# Fitting an antibody to a response regulator receiver protein

The antibody Fv considered here covers a largely helical surface of a response regulator receiver protein from Cytophagales. Exposed hydrophobic side chains form the middle of this surface, and polar and charged residues border it.

Target: MDSNESLSIFIVDDDLFCQNLYEQFIRNLGYTNITLFSDGQECLNRLTDQPDVILLDYRMEPLDGLDVLRKIKRFNPDIYLVVISGQDDLQVAVDALKYGAFDYIIKGQNDFEKIESVLKKIQNVMALLQQRPRGRWQKLLTMLGAI

Starting antibody: VH: DVQLQESGPSLVKPSQTLSLTCSVTGDSITSYFVSWIRKFPGNRLEYMGYVIGELIYNYNPSLKSRISITRDTSKNQYYLDLNSVTTEDTATYYCANIYMNYWGQGTLVTVSA VL: DIVLTQSPATLSVTPGNSVSLSCRASQSIRNELHWYQQKSHESPRLLIKAASKLESGIPSRFSGSGSGTDFTLSINSVETEDFGMYFCQQTFTVNPTFGGGTKLEIK

Predicted complex (target, then binder):
Amino acid sequence: MDSNESLSIFIVDDDLFCQNLYEQFIRNLGYTNITLFSDGQECLNRLTDQPDVILLDYRMEPLDGLDVLRKIKRFNPDIYLVVISGQDDLQVAVDALKYGAFDYIIKGQNDFEKIESVLKKIQNVMALLQQRPRGRWQKLLTMLGAI
Amino acid sequence: DVQLQESGPSLVKPSQTLSLTCSVTGDSITSYFVSWIRKFPGNRLEYMGYVIGELIYNYNPSLKSRISITRDTSKNQYYLDLNSVTTEDTATYYCANIYMNYWGQGTLVTVSA
Amino acid sequence: DIVLTQSPATLSVTPGNSVSLSCRASQSIRNELHWYQQKSHESPRLLIKAASKLESGIPSRFSGSGSGTDFTLSINSVETEDFGMYFCQQTFTVNPTFGGGTKLEIK
Repeated sequence: MDSNESLSIFIVDDDLFCQNLYEQFIRNLGYTNITLFSDGQECLNRLTDQPDVILLDYRMEPLDGLDVLRKIKRFNPDIYLVVISGQDDLQVAVDALKYGAFDYIIKGQNDFEKIESVLKKIQNVMALLQQRPRGRWQKLLTMLGAI
Repeated sequence: DVQLQESGPSLVKPSQTLSLTCSVTGDSITSYFVSWIRKFPGNRLEYMGYVIGELIYNYNPSLKSRISITRDTSKNQYYLDLNSVTTEDTATYYCANIYMNYWGQGTLVTVSA
Repeated sequence: DIVLTQSPATLSVTPGNSVSLSCRASQSIRNELHWYQQKSHESPRLLIKAASKLESGIPSRFSGSGSGTDFTLSINSVETEDFGMYFCQQTFTVNPTFGGGTKLEIK
């Protein structure tokens, strides 16, 4: 079992076609620990499962993705949040990163390549932080600022 | 820019397998996925499915027993096989990007004795 | 499966007038409704995604509205190039489905 298979990933998207598509792609990359949510509140209720990564759709009802993002980061700032949006909107990207998203991905704009890349990047960050637990916060903040 | 081109026979006999190719240029199909859709006479559209990798697929339940979608990454092509066709499978067949915002030209396949 | 019912089946209009096309879903699909145009001998062309978002390169005379089960495509001041078939499509479920279409024709 390699680290790809142990990474715990939540996918939160109320568009079931898109949710299933991302799940199938991520499983094809070798990740097996995937949990799906079509409701932001259901995702929030399961944060005690301690996911490593959350792929979060920006626009969901009744809670929008930014509200869910902020609540996740208050619960556990170590969760790697990746915001996915159906819109190419600079202000949405800026807001997501400002409130602590690790990355921002636009549906249909090389999104599959970007999902693969961001999952690899998260695994690399996690490996570095395990070497120096006190430095974990410093390295994470530096990487978020560099992005 | 990505281009999609469907190809294959225009005439297929009943009970045979309909086999079509979607050729993709401008991107690698290792990270570019397509959907298959068909349009019947009378303007009815039907989503058919997609494949990701070799073993991960999503097929329209009404076609599940007859459909197979595959790919060859070295040729950068997707393939559609529809088994045991009848005249009711006469349609224009399209490949489109997975989100269906870009479509190929389509290819008309007639199923007739 | 989610059934999309388009009405009317045919809509005759004089160029310069405005029209509205209807799509009704058999259950709520929230805003996951898309509109396509298809002219004779052409492939479908995406006009509107997510009920109301105009696709790049589509004239601003096209607009979409609605959520849940009732959706409308509006064309302000129809031009001769707008005649053809219009389809709605849902992607709310894993098996996308299409409406039966509305033919827009010259009156």

Numbering is sequential along each chain. Antibody residues are labelled heavy-chain or light-chain, and unlabelled residues belong to the target. Initially, the heavy chain covers Leu21, Phe25 and Phe112, the light chain meets Asp14, Asp15 and Leu16, and both touch Phe17.

Each mutant is made from, and compared with, the best design so far, called the incumbent. All structures and changes in binding are predictions rather than measurements.

## The loop rim and the helical face

The first mutant combines light-chain Asn31→Ser and Lys53→Thr, and predicted affinity increases. The serine hydrogen-bonds to Glu61, where the asparagine had no steady partner. The threonine, like the lysine, only grazes Gln87, but it also lies near Arg59, so removing a positive charge may ease repulsion. Both mutations are kept.

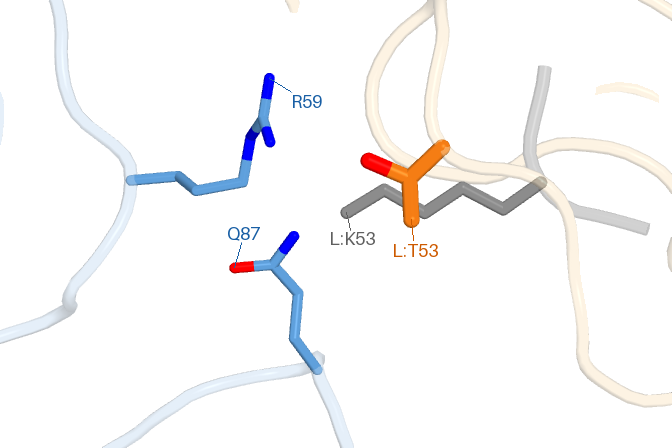
Light-chain Lys53→Thr is shown near Arg59 and Gln87, with the old side chain gray, the new one orange and target residues blue. Here and below, any dashes link polar atoms that lie close in one sampled model; only those that persist from model to model count as bonds in the text.

With heavy-chain Phe33→Met and Tyr99→Phe, the design scores below the incumbent. Methionine still lies against Phe25 and Phe112, while the missing tyrosine hydroxyl costs hydrogen bonds to Tyr22 and Asp111. Either that loss or the exchange of a flat ring for flexible methionine could be responsible.

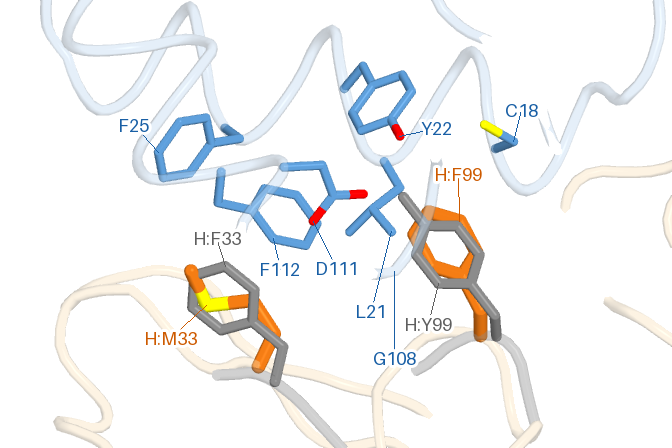
Heavy-chain Tyr99→Phe and Phe33→Met are shown with Tyr22, Phe25, Asp111 and Phe112.

Heavy-chain Ile52→Leu with light-chain Thr93→Phe has a strongly negative predicted effect. Leucine retains the contacts with Leu21, Gln24 and Phe25, and phenylalanine remains at the fringe of Leu16 and Phe17. Elsewhere, light-chain Arg30 loses its salt bridge to Asp14, but hydrogen bonds are gained, so the contacts do not readily explain so large a drop.

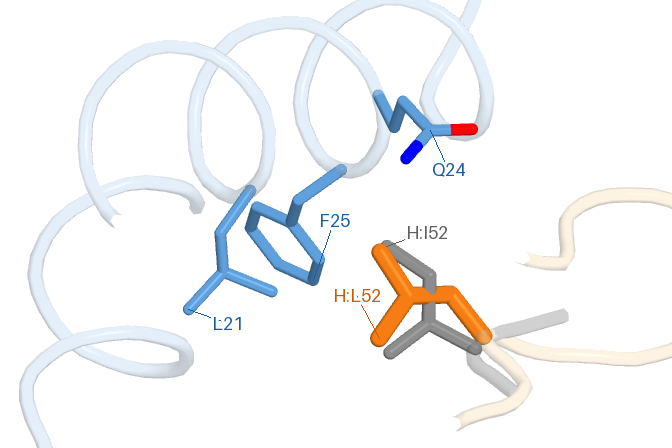
Heavy-chain Ile52→Leu appears beside Leu21, Gln24 and Phe25.

When light-chain Ser31→Tyr and Val94→Phe are combined, predicted affinity decreases sharply. In the incumbent, the serine bonds to Glu61 and the valine rests on Leu16 and Asn20. Aromatic rings may be too bulky here, but the mutant cannot be placed reliably on the target, so its contacts are unknown.

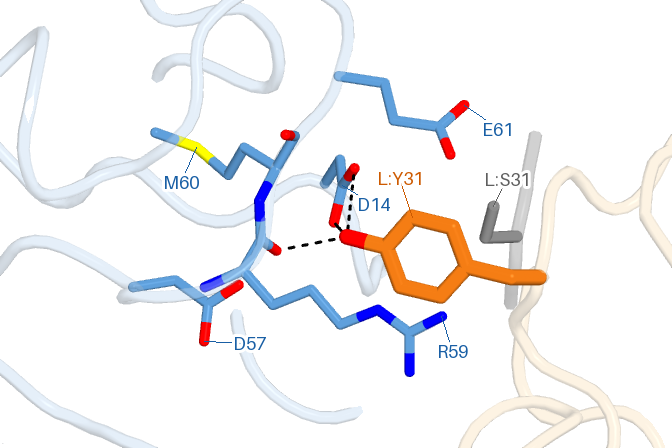
Light-chain Ser31→Tyr is drawn with Asp14, Arg59 and Glu61.

Heavy-chain Tyr99→Ile with light-chain Pro96→Asn leaves predicted affinity about the same. Isoleucine still meets Lys107 and Gly108 but gives up the tyrosine's wider packing and its bonds to Tyr22 and Asp111. Asparagine only brushes Phe17, where proline packed. New contacts between heavy-chain Tyr50 and Gln24 may compensate, or the lost ones may contribute little. The incumbent stays.

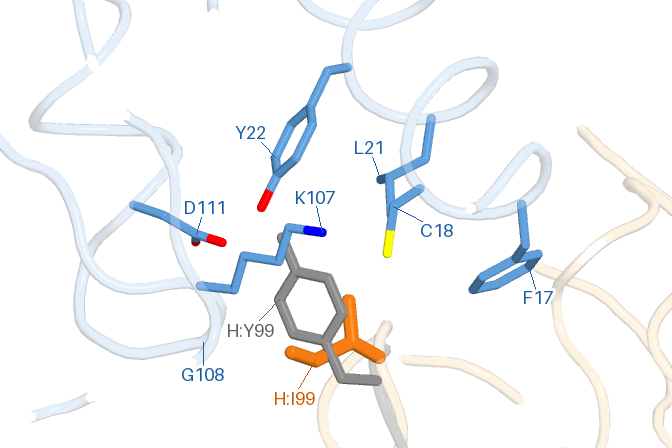
Heavy-chain Tyr99→Ile is shown among Tyr22, Lys107, Gly108 and Asp111.

For heavy-chain Ser31→Asn and Ile98→Val, the predicted effect is positive. The serine bonded to Glu113, whereas the longer asparagine bonds to Glu116 and lies against Phe25. Valine preserves the isoleucine's contacts with Leu21 and Phe112. The asparagine changes the contacts more, although this pair alone cannot assign credit. Both mutations carry forward.

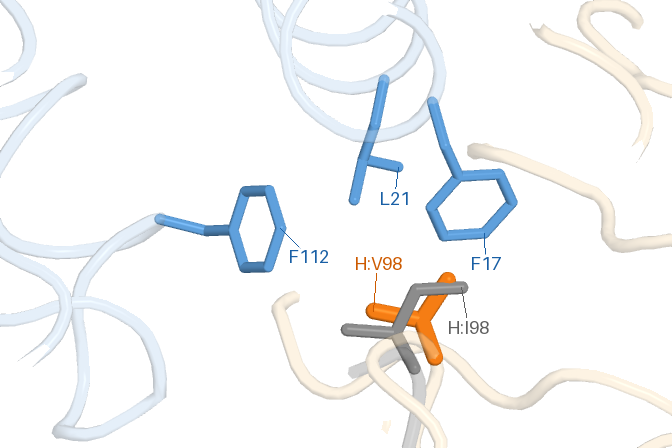
Heavy-chain Ile98→Val appears with Phe17, Leu21 and Phe112.

## Along the helix from Leu16 to Asn28

Light-chain Thr91→Ser and Thr93→Ser together score level with the incumbent and are not kept. The first serine retains the hydrogen bond to Asp15 and the backbone bonds to Leu16 and Phe17, none of which needs threonine's methyl group, though packing against Phe17 is lost. The second remains peripheral.

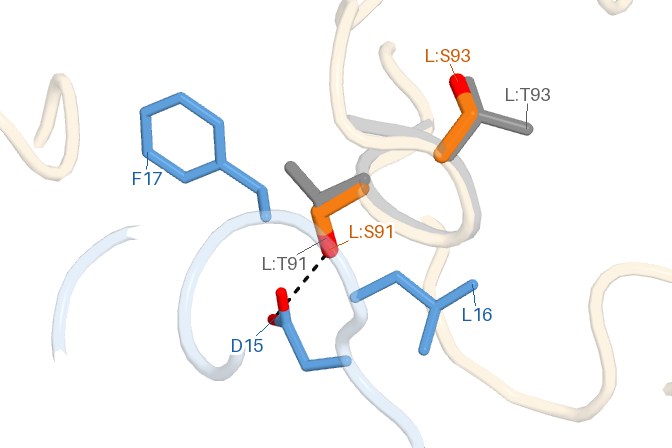
Light-chain Thr91→Ser and Thr93→Ser are drawn beside Asp15, Leu16 and Phe17.

A mutant carrying heavy-chain Tyr50→Gln and light-chain Pro96→Lys scores far below the incumbent. Both original residues touch Phe17, and the tyrosine also covers Leu21 and bonds to Asn20 and Gln24. No dependable structure emerges, but removing a ring and adding a charge plausibly suits this hydrophobic patch poorly.

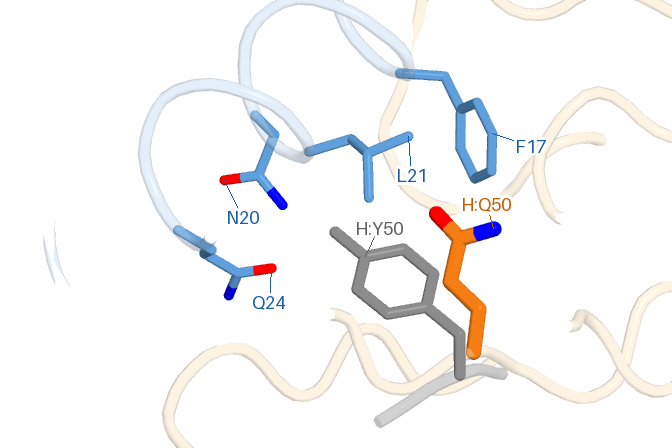
Heavy-chain Tyr50→Gln is overlaid on the incumbent's pose beside Phe17, Asn20, Leu21 and Gln24.

Pairing heavy-chain Gly53→Tyr with light-chain Pro96→Tyr greatly decreases predicted affinity. The glycine lay at the edge of Asn28 and the proline against Phe17. Crowding at either site is a reasonable guess, though the mutant's binding geometry is too uncertain to confirm it.

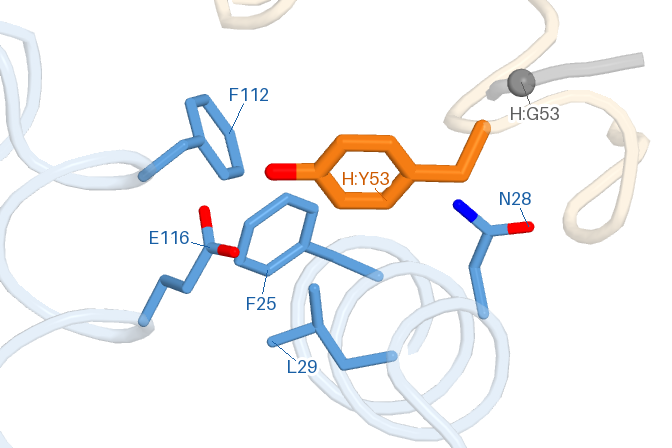
Heavy-chain Gly53→Tyr is superimposed on the incumbent's pose near Phe25, Asn28 and Leu29.

Heavy-chain Phe33→Tyr and the reversal Val98→Ile have a neutral predicted effect, and neither is adopted. The ring still covers Phe25 and Phe112, and isoleucine meets Leu21 and Phe112 as valine did. This hints that heavy-chain Asn31 supplied the earlier gain, yet its bond to Glu116 disappears here without evident cost.

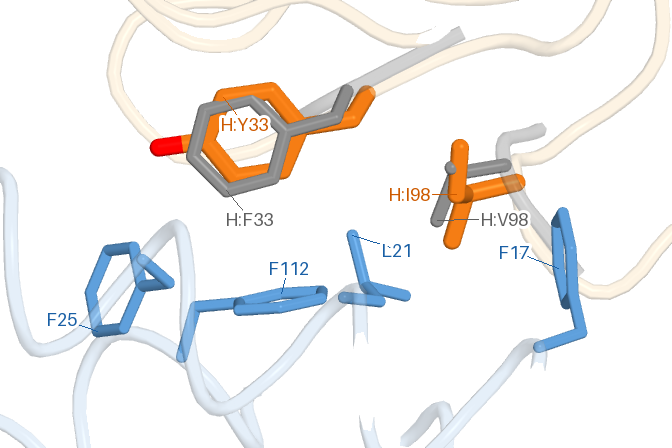
Heavy-chain Val98→Ile and Phe33→Tyr are shown with Leu21, Phe25 and Phe112.

Heavy-chain Gly53→Tyr, now with light-chain His34→Arg, scores far below the incumbent. The tyrosine reaches Phe25 and Asn28, but neighbouring heavy-chain Ile52 loses Gln24 and Asn28, suggesting that the ring displaces its own loop. The arginine finds no steady partner, where histidine grazed Asp15, and may share the blame.

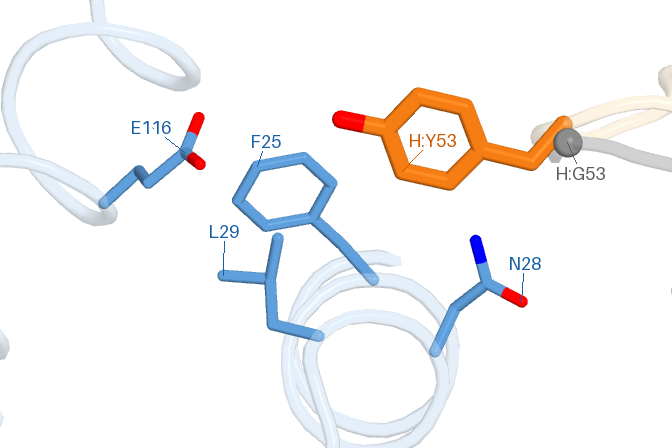
Heavy-chain Gly53→Tyr appears with Phe25, Asn28, Leu29 and Glu116.

## Around Asp14 and Asp15

Light-chain Glu32→Ser, made alone, increases predicted affinity. The glutamate pressed its negative charge close to Asp14 and Asp15, whereas the small, neutral serine touches them only lightly. Relief of repulsion is the likely reason: a close contact can cost more than it contributes. This mutant becomes the incumbent.

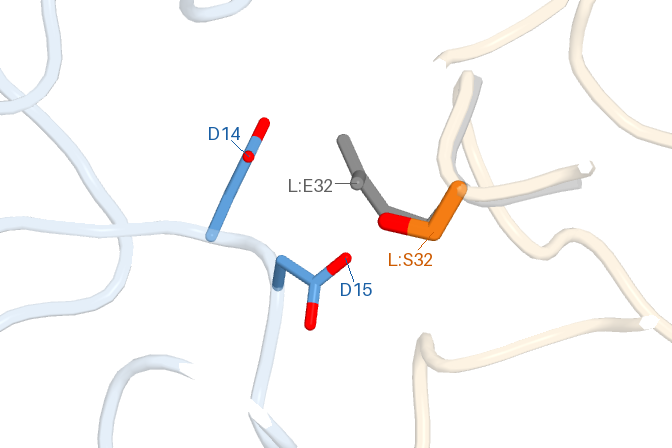
Light-chain Glu32→Ser is drawn beside Asp14 and Asp15.

With heavy-chain Leu55→Asp and light-chain Phe92→Gly, the mutant scores above the incumbent and replaces it. Neither the leucine nor the aspartate steadily touches the target, and glycine loses the phenylalanine's backbone bond to Leu16. Elsewhere, contacts form with Gln24 and Asp14 while others with Asn20 and Asn28 lapse. These exchanges offer no clear explanation of the gain.

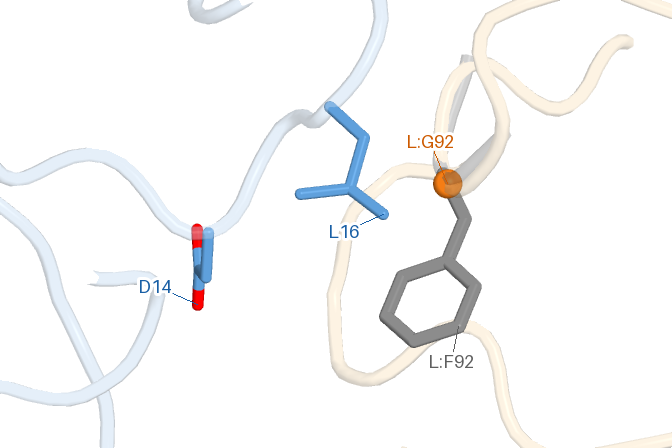
Light-chain Phe92→Gly is shown near Asp14 and Leu16.

The light-chain mutations Ser31→Asn and Thr91→Ser leave predicted affinity essentially unchanged and are set aside. Asparagine trades a marginal contact with Glu61 for equally faint ones with Asp14 and Arg59, while serine preserves the threonine's bonds to Asp15, Leu16 and Phe17. Because the asparagine returns without apparent penalty, light-chain Lys53→Thr may have mattered more in the first mutant.

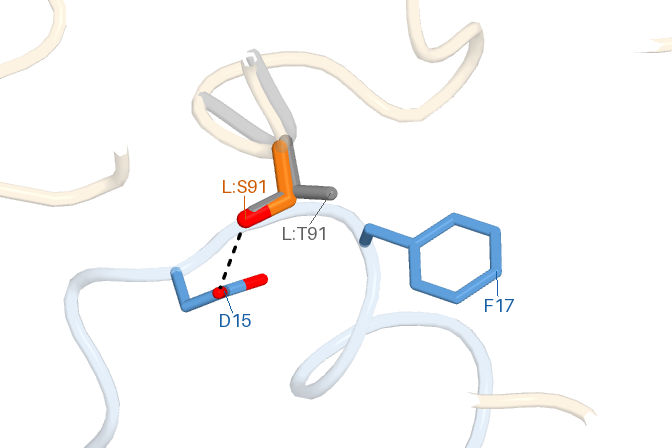
Light-chain Thr91→Ser appears beside Asp15 and Phe17.

## Around Phe17 and Leu21

Heavy-chain Met100→Phe scores about the same as the incumbent, so methionine stays. Both hydrophobic side chains rest against Phe17, and the ring finds no additional partner.

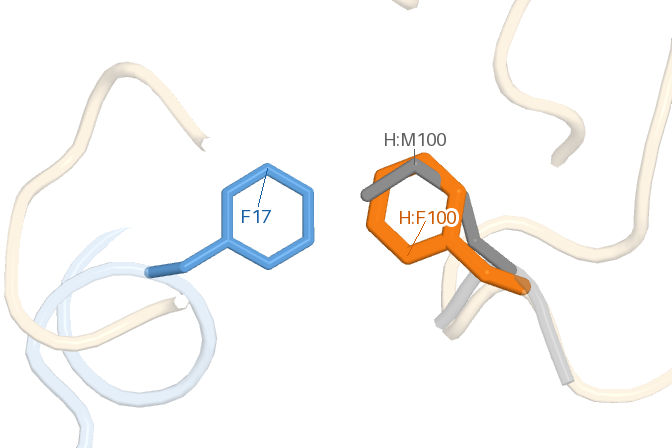
Heavy-chain Met100→Phe is drawn with Phe17.

For heavy-chain Tyr99→Leu with light-chain Lys49→Gly, the predicted effect is neutral, and the incumbent stands. Leucine lies against Phe17, Cys18, Leu21 and Lys107 but cannot bond to Tyr22 or Asp111, and glycine drops the lysine's bond to the Gly86 backbone. The tyrosine's hydrogen bonds again look dispensable, which shifts suspicion for the second mutant's decline toward heavy-chain Phe33→Met.

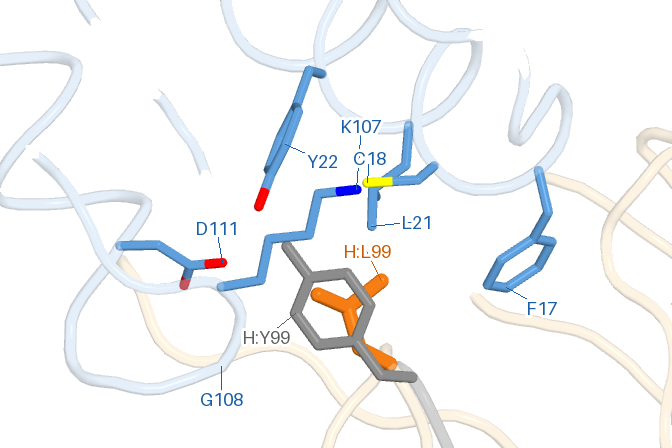
Heavy-chain Tyr99→Leu is shown among Phe17, Cys18, Leu21, Tyr22, Lys107 and Asp111.

With heavy-chain Tyr50→Ile alone, predicted affinity decreases. The tyrosine spanned Phe17, Leu21 and Gln24 and hydrogen-bonded to the last, whereas isoleucine reaches only Leu21. Heavy-chain Tyr57 also loses its backbone bond to Gln24. A long ring with a polar tip seems to suit this partly hydrophobic, partly polar stretch of helix.

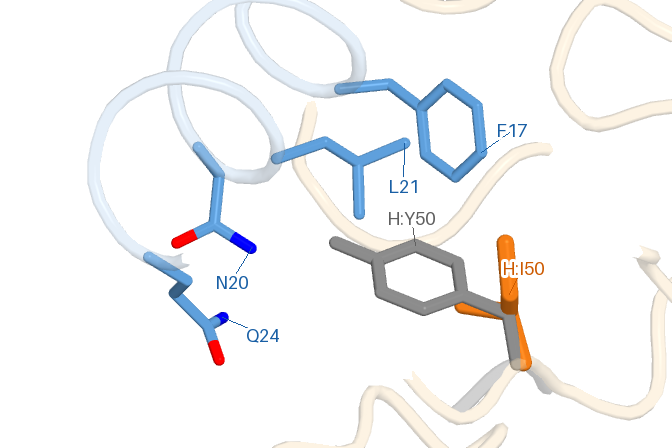
Heavy-chain Tyr50→Ile appears with Phe17, Asn20, Leu21 and Gln24.

## The whole interface

The best design carries heavy-chain Ser31→Asn, Leu55→Asp and Ile98→Val, together with light-chain Asn31→Ser, Glu32→Ser, Lys53→Thr and Phe92→Gly. It scores far above the starting antibody, and its interface is modelled with confidence.

Final antibody: VH: DVQLQESGPSLVKPSQTLSLTCSVTGDSITNYFVSWIRKFPGNRLEYMGYVIGEDIYNYNPSLKSRISITRDTSKNQYYLDLNSVTTEDTATYYCANVYMNYWGQGTLVTVSA VL: DIVLTQSPATLSVTPGNSVSLSCRASQSIRSSLHWYQQKSHESPRLLIKAASTLESGIPSRFSGSGSGTDFTLSINSVETEDFGMYFCQQTGTVNPTFGGGTKLEIK

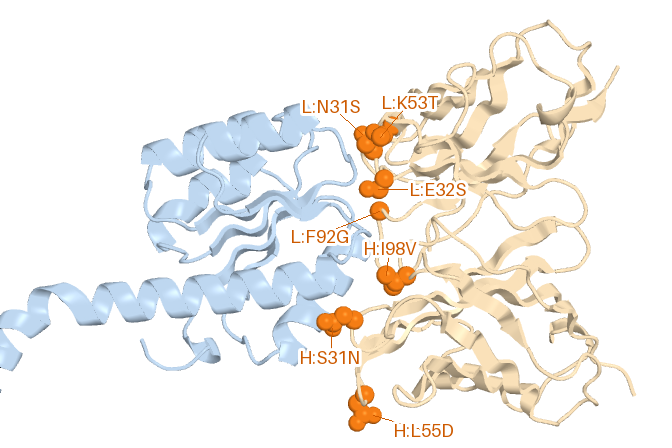
The final complex shows the target in pale blue, the antibody in pale orange and side chains that differ from the start as orange spheres.

The predictions favor hydrophobic cover over Phe17, Leu21, Phe25 and Phe112, with tyrosine at heavy-chain position 50 and probably an aromatic ring at heavy-chain 33. Heavy-chain 98 to 100 appear to accept several hydrophobic shapes, and asparagine may help at heavy-chain 31.

At the rim, they favor a small, neutral residue at light-chain 32, facing Asp14 and Asp15, and threonine or serine at light-chain 91 to bond with Asp15. An uncharged light-chain 53 may likewise suit Arg59.

They argue against a negative charge facing the two aspartates and, less certainly because those mutations came in pairs, against bulky replacements for heavy-chain Gly53 or light-chain Thr93, Val94 and Pro96.